Q: The target is the DUF4318 domain-containing protein from Eubacteriales.

Target sequence: MKKELIIFQDTHPKNQTEIKKSIEHFCREHSLEYRFLPQKGAVCFYMDGEFYKTKIEKETLDGPAYWMIRCQCQPRAAKA

Starting antibody Fv, numbered sequentially along each chain: VH: EVQLVESGGGLVQPGKSLKLSCEASGFKFKDYSMHWVRQAPGRGLESVAYIKSNGKTKKYADAVKGRFTVSRDNAKNLLFLQMNILKSEDTAMYYCARDENPHFYWGQGTMVTVSS VL: DIQMTQSPSSLPASLGDRVTINCQASQDIDGFLNWYQQKPGKAPKLLIYYADELADGVPSRFSGSGSGRDSSFTISSLESEDIGSYYCQQSLPFYTTFGPGTKLEIK

Modelled complex:
Amino acid sequence: MKKELIIFQDTHPKNQTEIKKSIEHFCREHSLEYRFLPQKGAVCFYMDGEFYKTKIEKETLDGPAYWMIRCQCQPRAAKA
Amino acid sequence: EVQLVESGGGLVQPGKSLKLSCEASGFKFKDYSMHWVRQAPGRGLESVAYIKSNGKTKKYADAVKGRFTVSRDNAKNLLFLQMNILKSEDTAMYYCARDENPHFYWGQGTMVTVSS
Amino acid sequence: DIQMTQSPSSLPASLGDRVTINCQASQDIDGFLNWYQQKPGKAPKLLIYYADELADGVPSRFSGSGSGRDSSFTISSLESEDIGSYYCQQSLPFYTTFGPGTKLEIK
Repeated sequence: MKKELIIFQDTHPKNQTEIKKSIEHFCREHSLEYRFLPQKGAVCFYMDGEFYKTKIEKETLDGPAYWMIRCQCQPRAAKA
Repeated sequence: EVQLVESGGGLVQPGKSLKLSCEASGFKFKDYSMHWVRQAPGRGLESVAYIKSNGKTKKYADAVKGRFTVSRDNAKNLLFLQMNILKSEDTAMYYCARDENPHFYWGQGTMVTVSS
Repeated sequence: DIQMTQSPSSLPASLGDRVTINCQASQDIDGFLNWYQQKPGKAPKLLIYYADELADGVPSRFSGSGSGRDSSFTISSLESEDIGSYYCQQSLPFYTTFGPGTKLEIK
């Protein structure tokens, strides 16, 4: 089973800054260590020692639309 | 304004113990991982200890494992370093640092001198 | 542990010189590399984070670059207030380590 975190919110995280703020808020509330990679494009970060990539999804089922920040754990081996 | 103020340094004999404190203000202390970093006179910076924001994960430099214990009191905004079985090579300025993701915010330091 | 090396250990230079300090990690650090300046008797001061991002209030004569294991720090034109020690720091999560430092002196 792939490890993942999904952050639900009712506002669209339109850019990297908004995505990072949502992840920071979640991590601080749950005492999770985090660091964002300094790359452009999709937000990537370490959370408690594991590497995550994000994907933004919209859901419109059964009521007002909401947004999901899907954080998928992926391998990221350090090179010697 | 963010402040980190270390205290508890001093002159101590080898084999004795000393407890350092760092008082934090101007930010939500409980939200941040914290570090102790030391610097021997005329030498470089050396990480000593790390403690997660909730206090449950800790890491230490090899040179201090088994002798030093990092802890925190999030209700009082205090970070601690219990230093046992002190050696002359532990003589250093000890800095409290807040992890800024990805860099540090530094306190002023407190001097520990271990000498007979 | 990620070990950091730094060269040169001592760097005598003249005012107006372009100076470069190199730093190497024992493994790829994903751009988590910071540079600090330290004056005698003072806490370290952040200059560069994320290998190439200039900290607030830091003069533009300071710059950094790096990829993989290798990073460098440059002062484009040395000024007298730049005397001090310089440290690189890897900040890959959770535990950080520092380079041994470079002492920059005006000759």

A: Every structure and binding effect discussed here is inferred by computation, not observed in an experiment.

Q: The first candidate is light F32K, in CDR-L1, where the phenylalanine rests against target R35, F36, L37 and Y46. Does it make the binder stickier?

A: No, it is predicted to be about equally sticky. However, the antibody sits differently and the lysine finds no lasting partner, so the tie says little about whether lysine suits the original site. The starting design remains the reference.

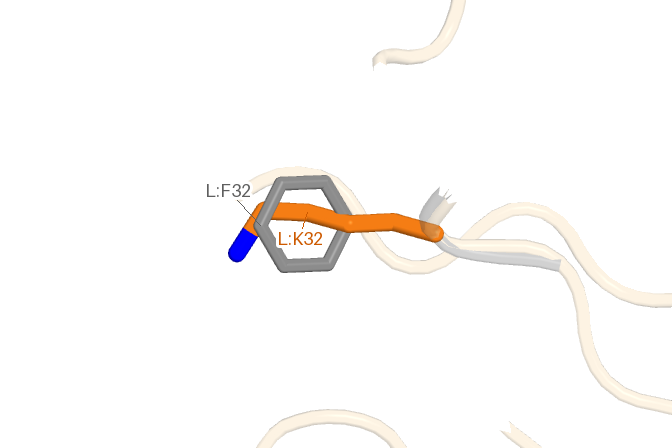
Light F32K, with the old binder overlaid on the new pose, the old side chain gray and the new orange; target residues, blue in these close-ups, are too distant to be drawn. Each close-up shows one of several predicted models, with close polar atoms joined by dashes; the description keeps to bonds found in a majority of the models.

Q: Light S91, in CDR-L3, hydrogen-bonds to target R35 through its backbone. After S91G, is binding more or less avid?

A: More avid, the prediction suggests. The backbone bond survives, as it needs no side chain. Heavy N101 gains a hydrogen bond to target Y34, and light D30 now touches target L37. Removing the serine side chain may let the neighboring loops settle closer. S91G joins the reference.

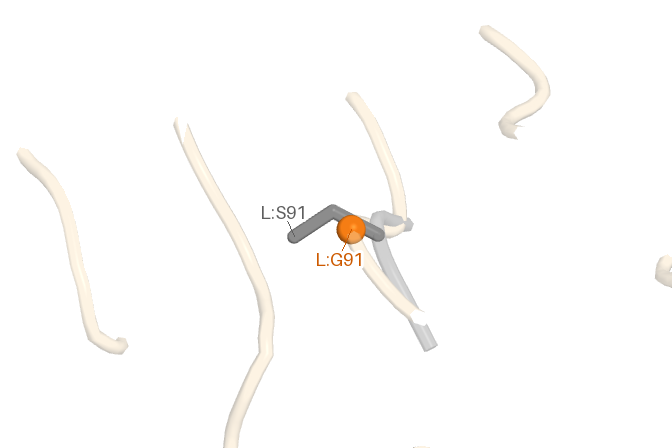
Light S91G, with no target residue near enough to be drawn.

Q: Besides touching target L37, light D30 in CDR-L1 hydrogen-bonds to target Y46 and forms a salt bridge with target R76. What is the expected outcome of D30Y?

A: Probably greatly diminished binding, with no reliable placement on the target. Tyrosine is bulky and uncharged, so it cannot replace the salt bridge and may crowd the site.

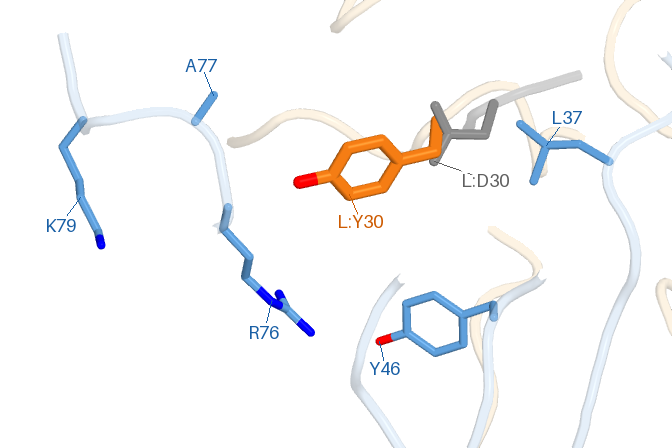
Light D30Y beside target L37, Y46, R76, A77 and K79.

Q: Does light D30G, at that same aspartate, make the binder stickier?

A: No, it is predicted to be far less sticky, again without a dependable pose. Since both a large and a tiny replacement fare badly, the likelier problem is loss of the carboxylate that engages target R76 and Y46.

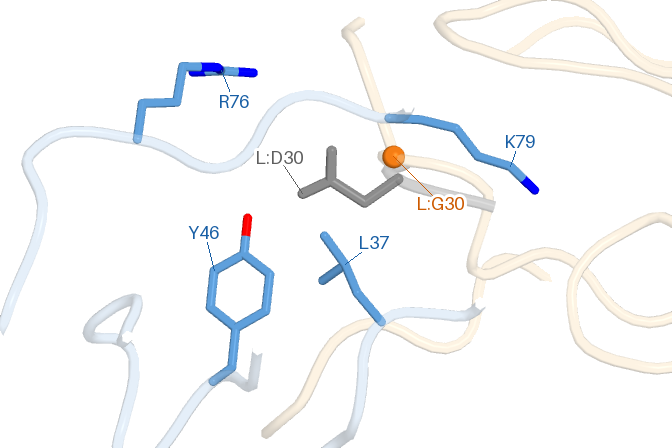
Light D30G beside target L37, Y46, R76 and K79.

Q: Heavy Y50, in CDR-H2, lies against target E33 and hydrogen-bonds to it. After heavy Y50G, is binding more or less avid?

A: Much less avid, by the prediction, and the arrangement of the complex becomes uncertain. Glycine removes both the ring and the hydroxyl, presumably leaving a gap and depriving the target's glutamate of a donor.

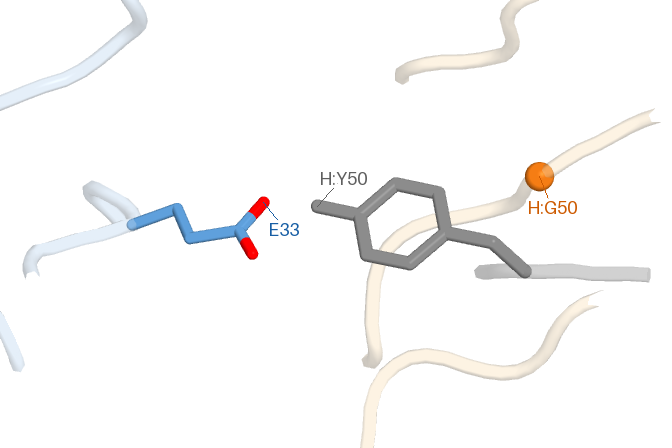
Heavy Y50G beside target E33.

Q: The light chain has its own Y50, in CDR-L2, which hydrogen-bonds to the backbone of target F36 and leans on target P38. What is the expected outcome of light Y50E?

A: Probably a steep drop in binding, and no convincing pose emerges. Aromatic rings stack well against proline. A charged glutamate offers neither that flat surface nor a hydroxyl, which may explain the drop.

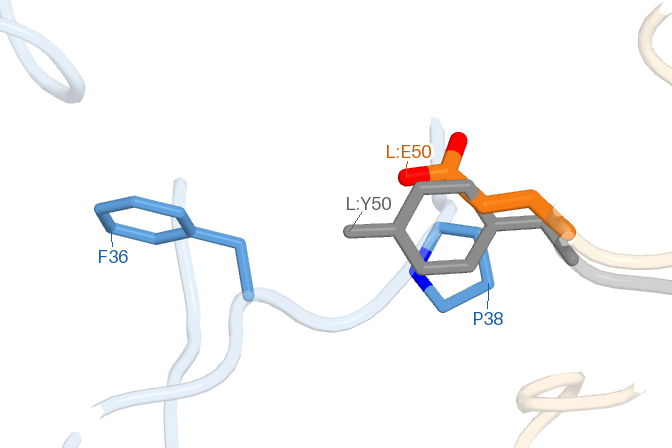
Light Y50E beside target F36 and P38.

Q: Back to light F32, which covers target R35, F36, L37 and Y46. Does F32G make the binder stickier?

A: No, far less sticky in the prediction, with no trustworthy position for the antibody. Deleting the ring likely leaves a hollow over this largely nonpolar patch.

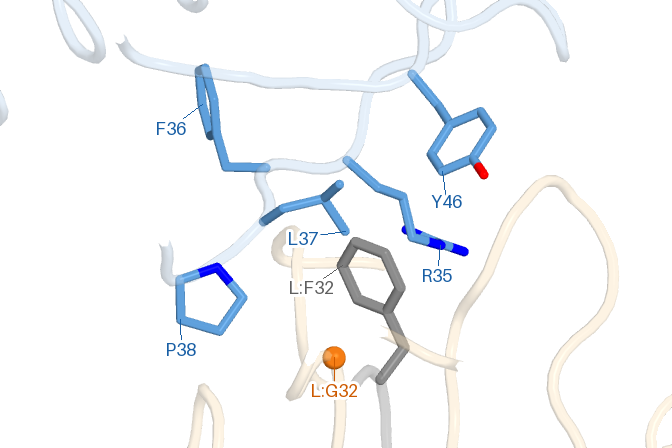
Light F32G beside target R35, F36, L37, P38 and Y46.

Q: After light F32E puts an acid in place of that ring, is binding more or less avid?

A: Far less avid, as modelled, and the pose is again unresolved. Although target R35 is nearby, any attraction to it probably cannot repay the cost of placing a charge against nonpolar neighbors.

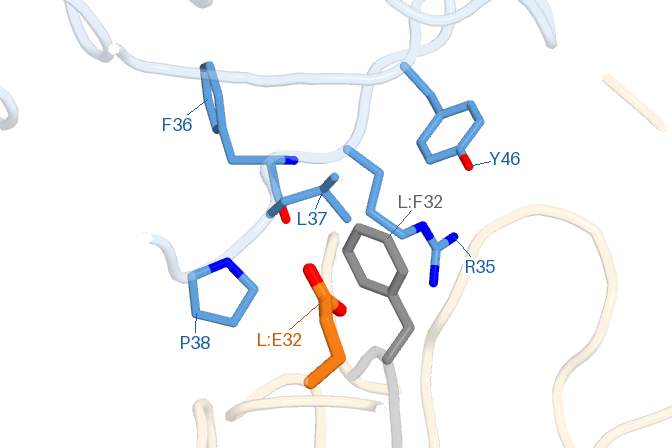
Light F32E beside target R35, F36, L37, P38 and Y46.

Q: Light F32Y keeps the ring on that patch and adds a hydroxyl. What is the expected outcome?

A: Probably sharply diminished binding, with no settled pose here either. The fit may be too snug for a hydroxyl, though no contacts confirm this. Phenylalanine seems particular to this binding arrangement, since lysine ties only by adopting another.

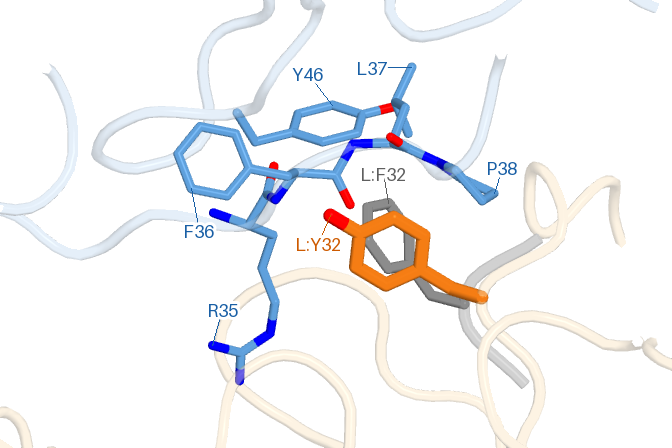
Light F32Y beside target R35, F36, L37, P38 and Y46.

Q: Light F94, in CDR-L3, sits against target E33, D48 and G49. Does F94L make the binder stickier?

A: No, it is predicted to be less sticky. Leucine still touches target E33 but no longer reaches D48 or G49. Being hydrophobic is apparently not enough, and the breadth of the ring seems to matter.

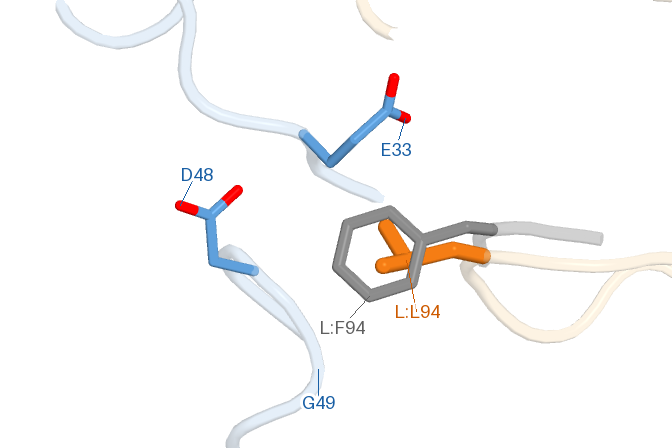
Light F94L beside target E33, D48 and G49.

Q: Light F94K puts a positive charge where that ring meets the target's two acids. Is binding more or less avid?

A: Much less avid, according to the prediction. The lysine holds no stable contact, and light D30 leaves target L37, although heavy N101 comes to rest on target R35. Nearby acids do not guarantee a salt bridge: a flexible lysine may simply prefer water, leaving the ring's surface unreplaced.

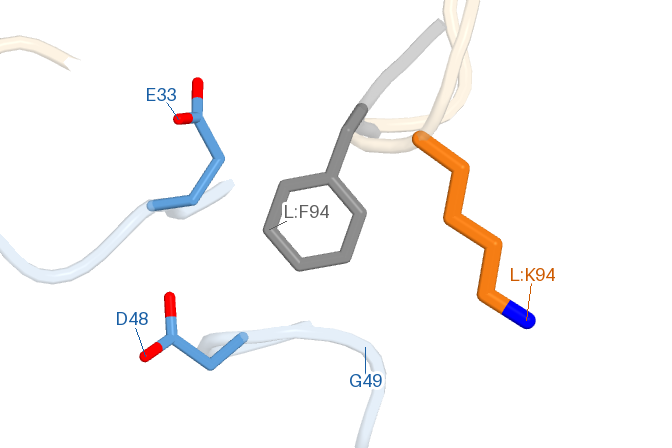
Light F94K beside target E33, D48 and G49.

Q: Next door, light P93 touches target R35 and Y46. What is the expected outcome of P93L?

A: Probably improved binding. Leucine contacts target A80 instead, and the interface readjusts. Light Q27 hydrogen-bonds to the backbone of target K79, heavy K52 meets target E33, and heavy P102 meets target R35. Heavy S33 and N101 lose their hydrogen bonds to target E33 and Y34, respectively, but heavy D99 escapes a repulsive approach to E33.

Releasing proline's constraint may allow a better overall fit, so the benefit need not come from the leucine's own contact. The reference now carries light S91G and P93L.

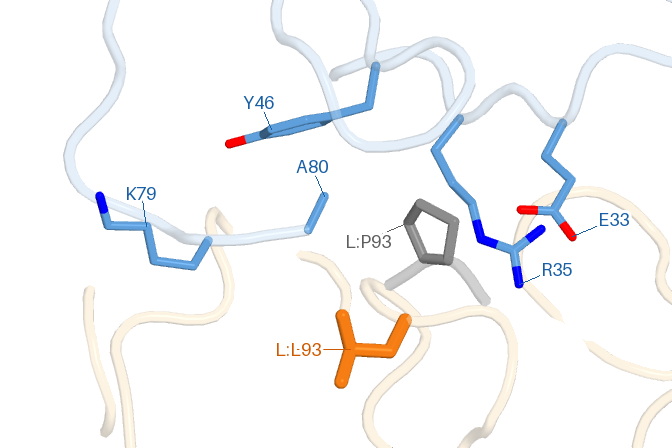
Light P93L beside target E33, R35, Y46, K79 and A80.

Q: Heavy D99, in CDR-H3, forms a salt bridge with target R35. Does D99E make the binder stickier?

A: No, it is predicted to be far less sticky, even though the salt bridge persists. Heavy Y32, S53 and N101 gain contacts with target R28, S31 and R35, respectively, while light Q27 loses target K79 and light D28 and D30 lose target A78. The longer side chain may shift the antibody enough to loosen the light chain's hold.

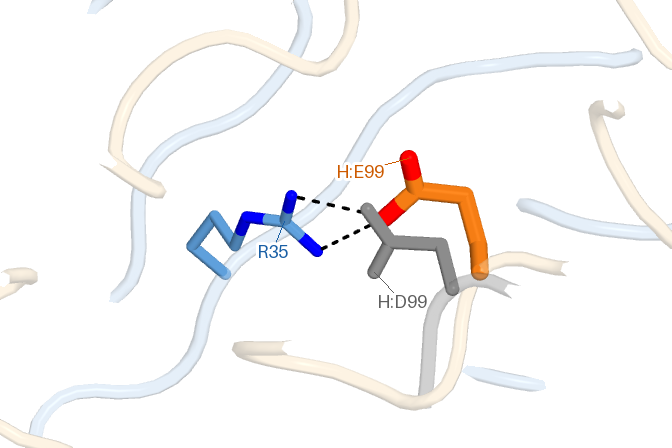
Heavy D99E beside target R35.

Q: Heavy D31, in CDR-H1, rests against R28 in a target helix. After D31Y, is binding more or less avid?

A: More avid, the modelling suggests. Tyrosine keeps the contact with target R28 and adds a hydrogen bond to target E29. Its ring can plausibly lie along the arginine while its hydroxyl serves a glutamate that aspartate would tend to repel. Heavy D31Y is added to the reference.

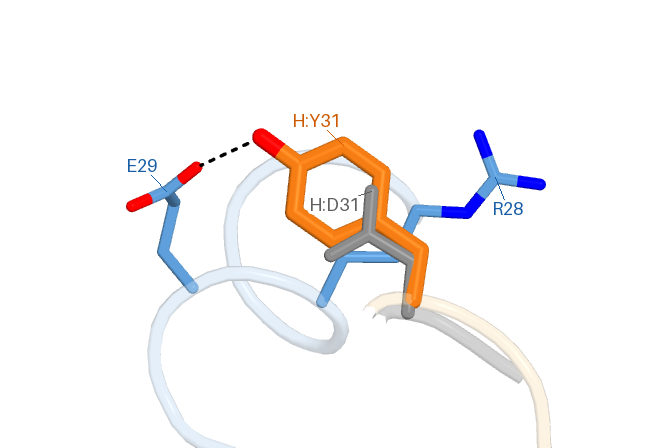
Heavy D31Y beside target R28 and E29.

Q: What is the expected outcome of light Y50R, replacing the tyrosine that meets target P38 and the backbone of target F36?

A: Probably diminished binding. Arginine still lies against P38, but the hydrogen bond to F36 disappears. Together with the glutamate result, this suggests that the site favors a ring with a precisely placed hydroxyl over either charge.

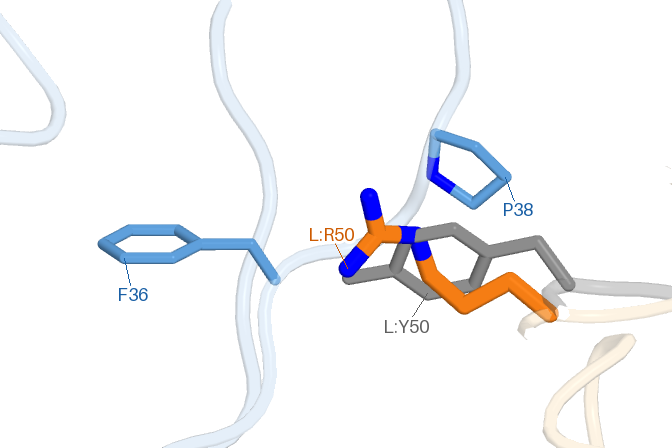
Light Y50R beside target F36 and P38.

Q: Light G91 holds target R35 through a backbone hydrogen bond. Does G91N make the binder stickier?

A: No, less sticky in the prediction. Asparagine keeps that bond and adds its own to target R35, while heavy S33 regains target E33 and light F94 touches target D48. Yet heavy P102 loses target R35, light D28 loses target A78, and light L92 loses target A80. As glycine also outdoes serine, room here seems worth more than an extra hydrogen bond.

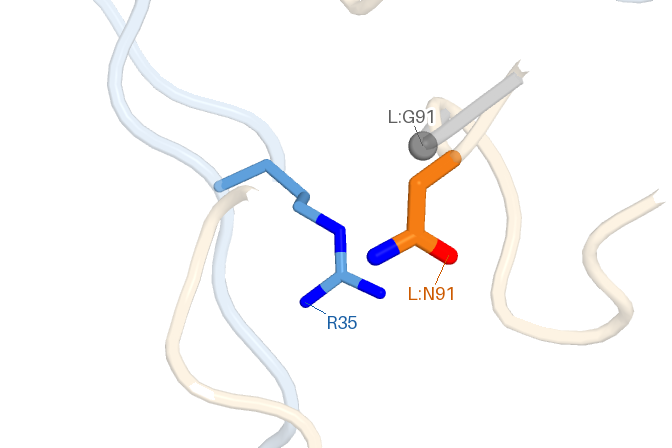
Light G91N beside target R35.

Q: Heavy D99Q puts a neutral amide in place of the aspartate paired with target R35. Is binding more or less avid?

A: Far less avid, as computed. Glutamine only grazes target E33 and R35, the salt bridge is gone, and heavy P102 slips off R35. Hydrogen bonds gained by heavy S33, S53 and N101, to target E33, S31 and the Y34 backbone respectively, do not compensate. Given the glutamate result, this position appears to need both a negative charge and a short reach.

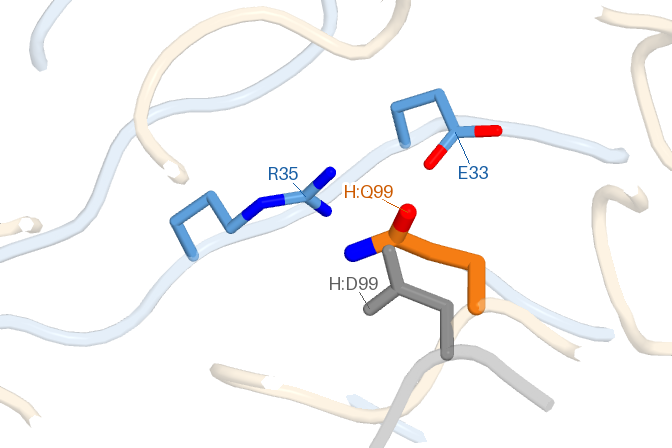
Heavy D99Q beside target E33 and R35.

Q: Which design comes out best overall?

A: The one combining light S91G, light P93L and heavy D31Y. It is predicted to bind far better than the starting design, with a confidently modelled interface.

Its sequence is: VH: EVQLVESGGGLVQPGKSLKLSCEASGFKFKYYSMHWVRQAPGRGLESVAYIKSNGKTKKYADAVKGRFTVSRDNAKNLLFLQMNILKSEDTAMYYCARDENPHFYWGQGTMVTVSS VL: DIQMTQSPSSLPASLGDRVTINCQASQDIDGFLNWYQQKPGKAPKLLIYYADELADGVPSRFSGSGSGRDSSFTISSLESEDIGSYYCQQGLLFYTTFGPGTKLEIK

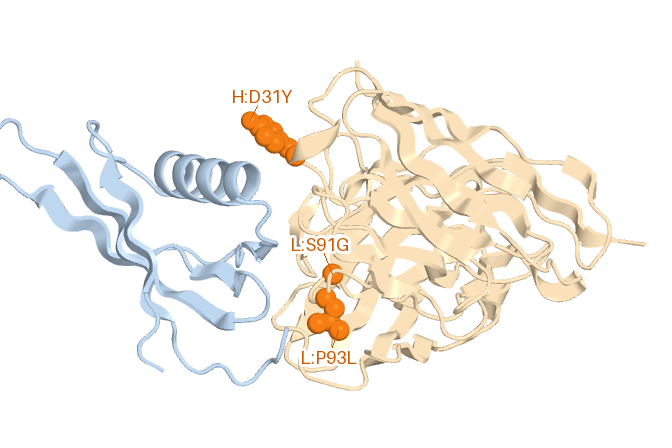
The final complex, with the target pale blue, the binder pale orange and the side chains that differ from the start as orange spheres.

Q: What does this target want from a binder?

A: The predictions center on the target strand around R35. They favor a short acid at heavy 99 to pair with that arginine, and glycine at light 91 to bond with it through the backbone. Another aspartate, at light 30, suits target R76 and Y46.

Around these, they favor specific aromatics: phenylalanine at light 32 over target R35 to L37 and Y46, and at light 94, finally against target E33, Y34 and R35. Tyrosine suits heavy 50 for target E33, light 50 for target F36 and P38, and heavy 31 for target R28 and E29. Leucine is preferred to proline at light 93, near target A80.

They disfavor shrinking those rings or trading them for charges, adding a hydroxyl at light 32, removing the acid at light 30, lengthening or neutralizing heavy 99, and filling the space at light 91. A new hydrogen bond appears worthwhile only if the surrounding fit survives.